Replacements in a nanobody modeled against a DUF1330 domain-containing protein

The target was a DUF1330 domain-containing protein from a Chloroflexota bacterium.

Target sequence: MGHIQVREFNHKKGTEMAGYLIAELNVTDQELFAEFATKIVELVKDYDGRYLVRGGETEVIEGDWSPQRVVVIEFDSYERVQAFAHSAEYKELAEIRSNSSTSSTIIVDGV

Starting nanobody, numbered sequentially: EVQLVESGGGLVQAGGSLRLSCVASGIRFLGHFVAWYRQPPGNERDWVATIDKGNTQYADSVKGRFTVSRDNAKNTLYLQMNSLEPEDTATYYCWDADRDIWGQGTLVTVSS

All structures and binding effects described here were computed, and none was tested experimentally.

The first candidate carried D52L in CDR2, where the aspartate only grazed target V27 and Q30. With D52L in place, the target was predicted to be engaged better, and this became the working design. The leucine packed against target V27 and Q68, and binder T50 and K53 gained hydrogen bonds. A nonpolar side chain probably suited the valine better than a charged one.

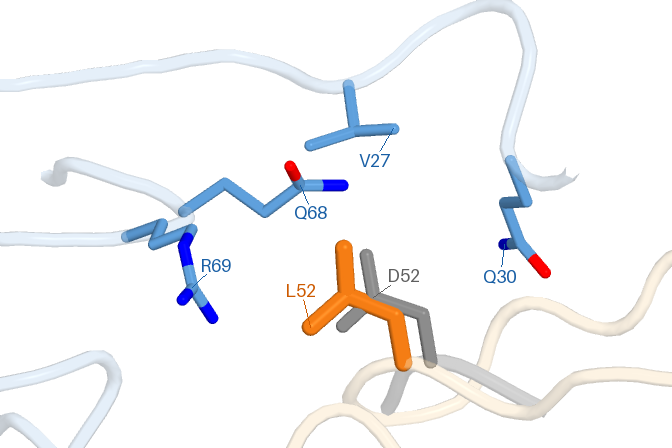
D52L near target V27, Q30, Q68 and R69, with the old side chain gray, the new one orange and target residues blue. Dashes in these pictures mark polar contacts in a single prediction; the discussion ignores those that don't recur across predictions.

The next candidate combined L30H, K53D, Q57N and D98Y. Binder L30 had rested on target E57, K53 and D98 had formed salt bridges with target E57 and R69, and Q57 had hydrogen-bonded to the backbone of target T28 and Q30. The set was flagged for a large predicted affinity loss and dropped. No reliable binding mode emerged. Removing both salt bridges may have contributed, but no replacement was isolated.

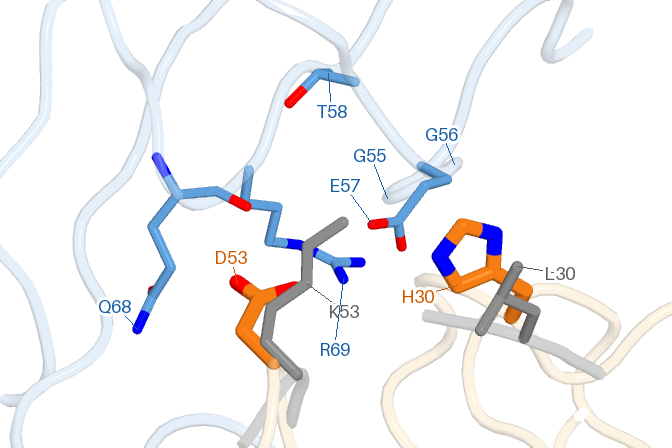
K53D and L30H overlaid on the earlier pose, near target G56, E57 and Q68.

F33K replaced a CDR1 phenylalanine lying against target Q30, F33 and A34. Its modeled binding fell far short of the working design's, and it was rejected. The complex could not be modeled with confidence, plausibly because lysine removed the aromatic packing and brought charge to a largely nonpolar helical patch.

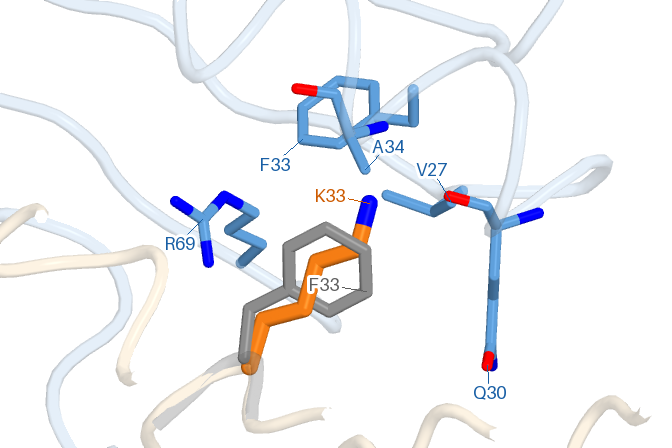
Binder F33K overlaid on the earlier pose, near target Q30, F33 and A34.

D98R reversed the charge of the CDR3 residue that touched target R54 and paired with R69. Predicted binding was about unchanged, and D98 stayed. The arginine merely brushed target R54 and G56, but binder H32 gained a hydrogen bond to target E57, perhaps offsetting the lost salt bridge.

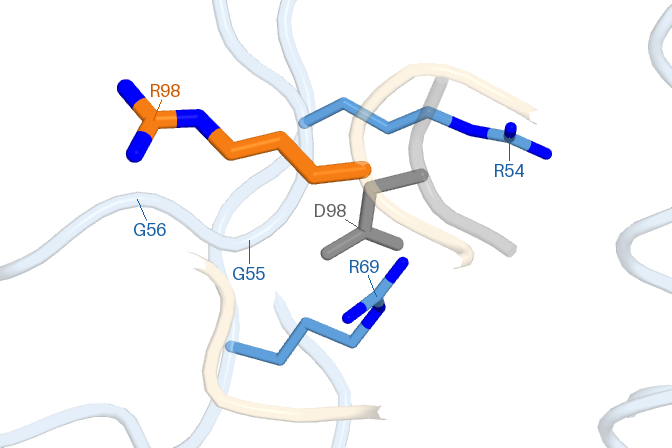
D98R near target R54, G56 and R69.

D100T altered a CDR3 aspartate that scarcely reached target V41. With it, the target was engaged about as well in the model, and the working design stood. Threonine packed on target V41 and hydrogen-bonded to R54, while binder K53 and D98 lost backbone hydrogen bonds, so gains and losses may have canceled.

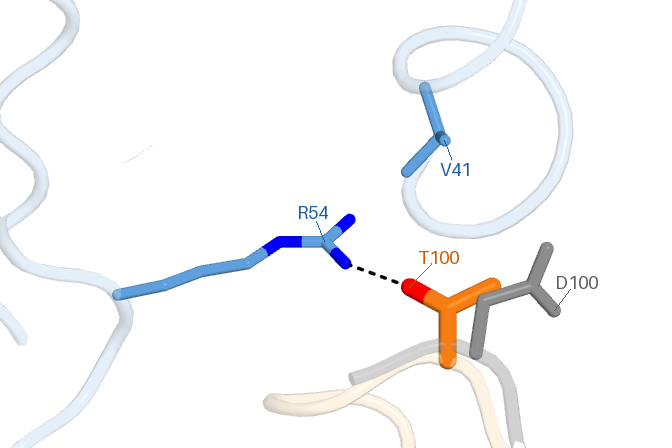
D100T near target V41 and R54.

L30Q replaced the CDR1 leucine resting on target E57. It was flagged as probably neutral for predicted affinity and was not kept. Glutamine made the same contact, suggesting that the position did not need a hydrophobic residue.

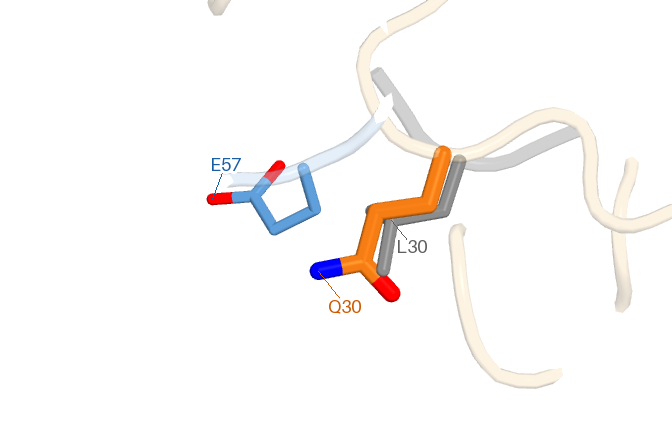
L30Q beside target E57.

N55R changed a CDR2 residue with a backbone hydrogen bond to target Q30. Its computed binding underperformed the working design, and it was discarded. Arginine kept that bond and added one to the backbone of target V27, while binder K53 switched its bond from target G56 to Q68. These contacts did not explain the decline.

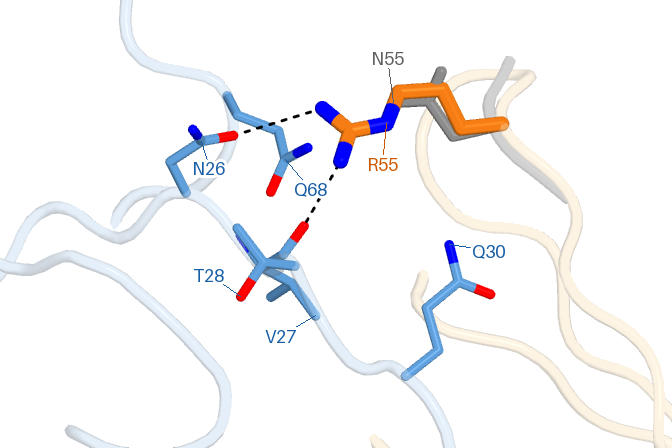
N55R near target V27, T28 and Q30.

A97W enlarged a CDR3 alanine with a backbone hydrogen bond to target R54. The result was a worse predicted binder, and it was set aside. Tryptophan kept the bond and reached target F33 and A37, but binder F33 lost touch with target A34. The rigid ring may have fitted poorly against the helix.

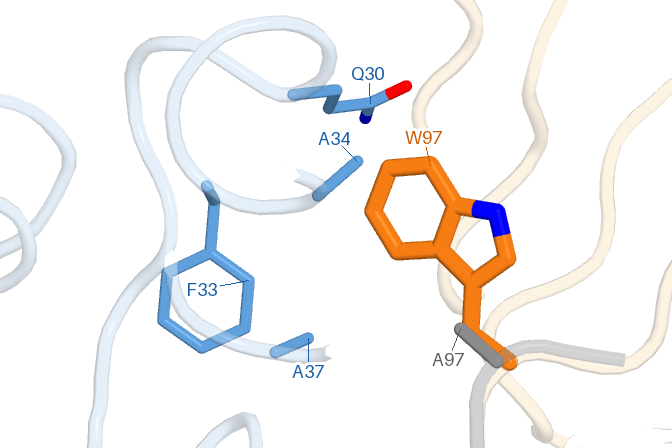
A97W near target F33, A34 and A37.

L52S shortened the leucine packed against target V27 and Q68. With serine there, predicted engagement was far worse, and leucine was retained. No dependable pose was found, consistent with a small polar residue leaving the valine poorly covered.

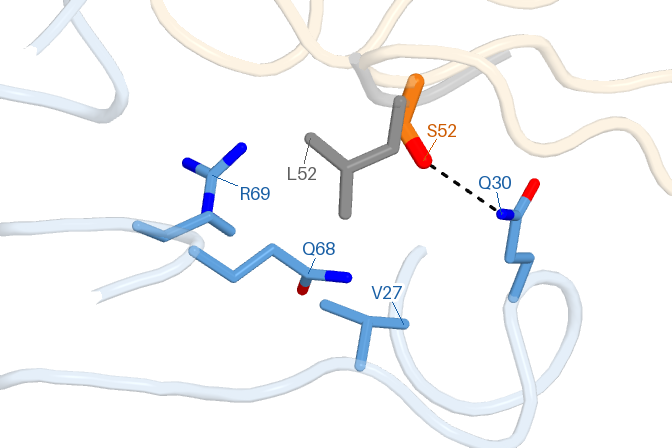
L52S near target V27 and Q68.

L30V, L52F, T56S and D100E were tried together. Binder L30 had touched target E57 and L52 target V27 and Q68, while T56 and D100 had only skimmed target Q30 and V41. The combination was flagged for a predicted affinity loss and dropped. Phenylalanine additionally reached target R69 and glutamate packed on V41, but valine made little contact with target E57, and binder T50 and K53 lost hydrogen bonds. The cost could not be assigned to one replacement.

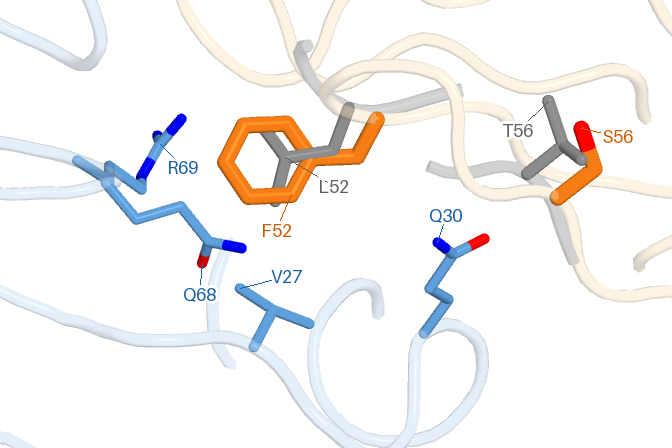
L52F and T56S near target V27, Q30, Q68 and R69.

Another candidate joined F33V, L52W, T56I and W95D. Binder F33 and W95 had covered the target helix around A34, L52 had met target V27 and Q68, and T56 had lightly touched target Q30. Its modeled binding badly underperformed the working design, and it was rejected. No credible complex was obtained. Stripping aromatic residues from the helix was a plausible cause, though not a separable one.

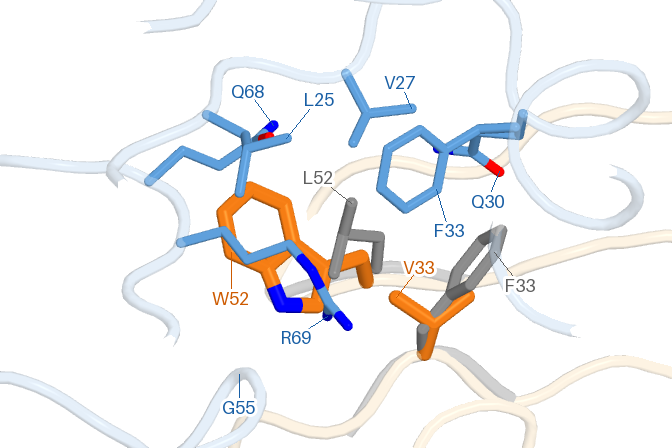
L52W and F33V overlaid on the earlier pose, near target V27, Q30, F33 and Q68.

Q57D replaced the CDR2 glutamine that hydrogen-bonded to the backbone of target T28 and Q30. This gave a worse predicted binder and was not adopted. Aspartate still packed on target Q30, but lost those bonds and lay close to target D29. The missing amide donor and like-charge repulsion probably both mattered.

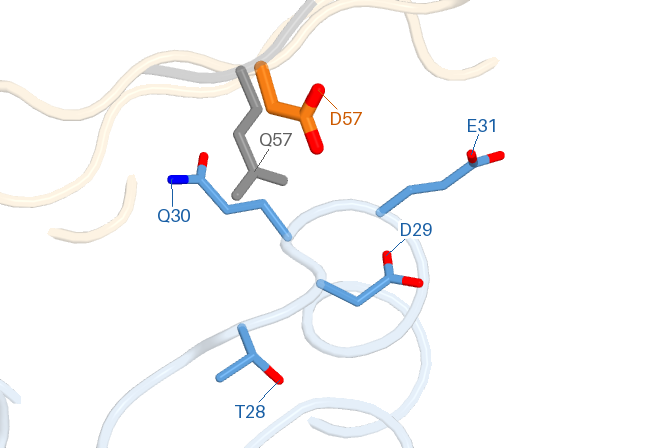
Q57D near target T28, D29 and Q30.

A97L altered the alanine with the backbone hydrogen bond to target R54. With A97L in place, the target was predicted to be engaged far better, and this became the working design. Leucine preserved the bond and packed on target A34 and A37, while binder H32 gained contact with target G56. Binder F33 again lost target A34, so that loss alone could not explain the tryptophan result. Leucine apparently filled space that alanine left empty, without tryptophan's bulk.

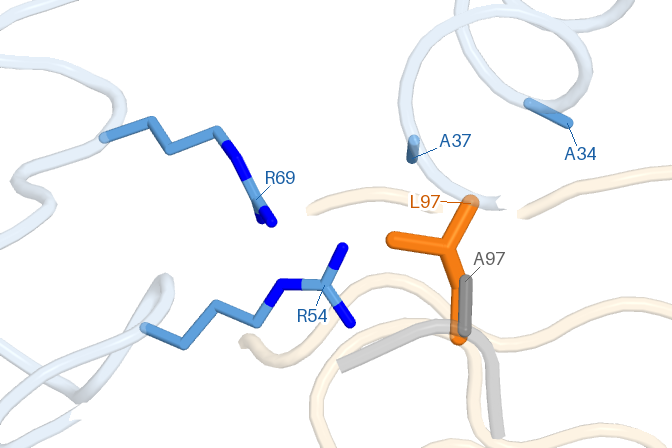
A97L near target A34, A37 and R54.

H32P and Q57E were next combined with the reversions L52D and L97A. Binder H32 had hydrogen-bonded to the backbone of target R54 and G55, Q57 to that of T28 and Q30, and the leucines had covered target V27, Q68, A34 and A37. The candidate was flagged for a large predicted affinity loss and discarded. Its placement was uncertain. Undoing both favorable leucines probably hurt, and the other replacements may have compounded this.

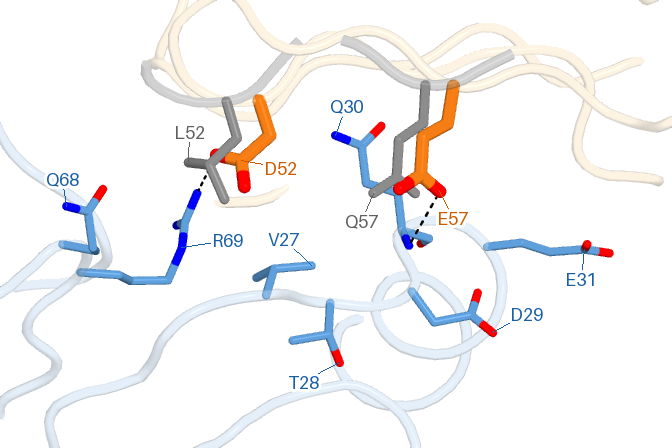
Q57E and L52D near target V27, T28, D29, Q30 and Q68.

D98E lengthened the aspartate that contacted target R54 and paired with R69. Its computed binding trailed the working design, so D98 remained. The salt bridge survived, but the backbone hydrogen bond to target R54 disappeared, as did the contact between binder H32 and target G56. Since D98R and D100T had lost that bond harmlessly in an earlier background, the cause was unclear.

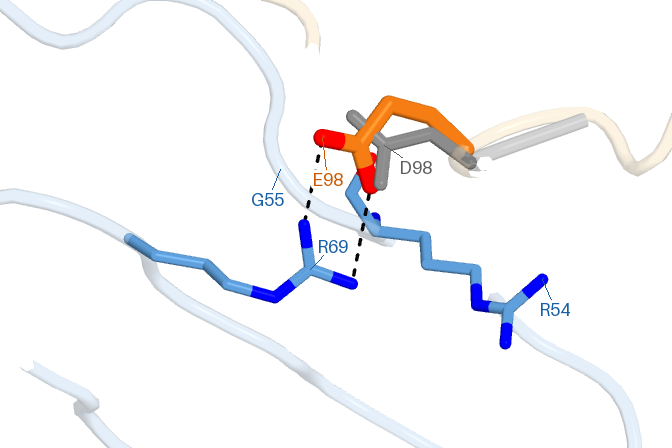
D98E near target R54, G55 and R69.

F29R, H32N, K53N and G54D were introduced together. Binder F29 and G54 had made no lasting contact, H32 had lain along target R54 to G56, and K53 had paired with target E57 and hydrogen-bonded to the Q68 backbone. The result was a better predicted binder, which became the working design. Binder R29 took over the salt bridge to target E57, N32 and N53 kept hydrogen bonds to the backbone of target G55 and Q68, and D54 made no stable contact. The relocated charge pair may have helped, but the gain belonged to the set.

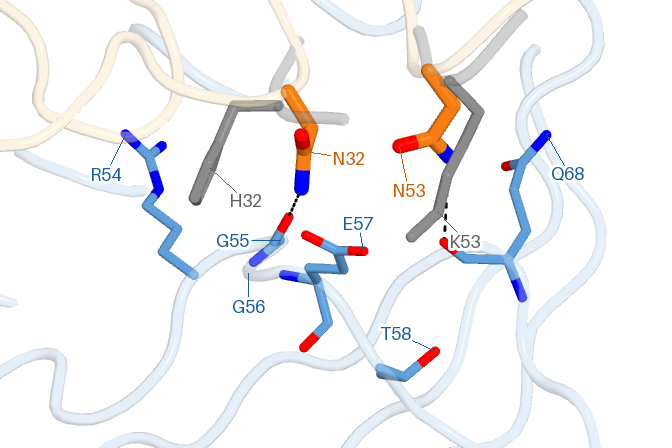
H32N and K53N near target G55, E57 and Q68.

This design, carrying F29R, H32N, D52L, K53N, G54D and A97L, was the best overall, with a confidently modeled interface and far better predicted binding than the start.

Final sequence: EVQLVESGGGLVQAGGSLRLSCVASGIRRLGNFVAWYRQPPGNERDWVATILNDNTQYADSVKGRFTVSRDNAKNTLYLQMNSLEPEDTATYYCWDLDRDIWGQGTLVTVSS

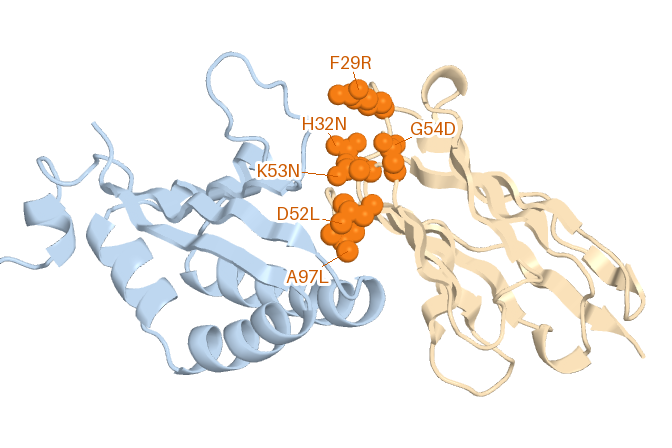
The final complex, with the target pale blue, the binder pale orange and side chains differing from the start as orange spheres.

Overall, the predictions favored a nonpolar core of moderate bulk: leucine at binder position 97 against target A34 and A37, leucine at 52 against target V27 and Q68, and phenylalanine at 33 against target V27, Q30 and F33. Binder W47 and W95 flanked this core at target E31 and A34, though neither was varied alone. Around it, the favored design used binder T50, N55 and Q57 to hydrogen-bond near target Q30, neutral amides at 32 and 53 to meet target backbone, and R29 and D98 to pair with target E57 and R69, although the D98 pairing appeared dispensable when tested. Positions 30 and 100 tolerated neutral polar replacements. The predictions argued against lysine at 33, small polar residues at 52, arginine at 55, tryptophan at 97, glutamate at 98, and an acid at 57 beside target D29.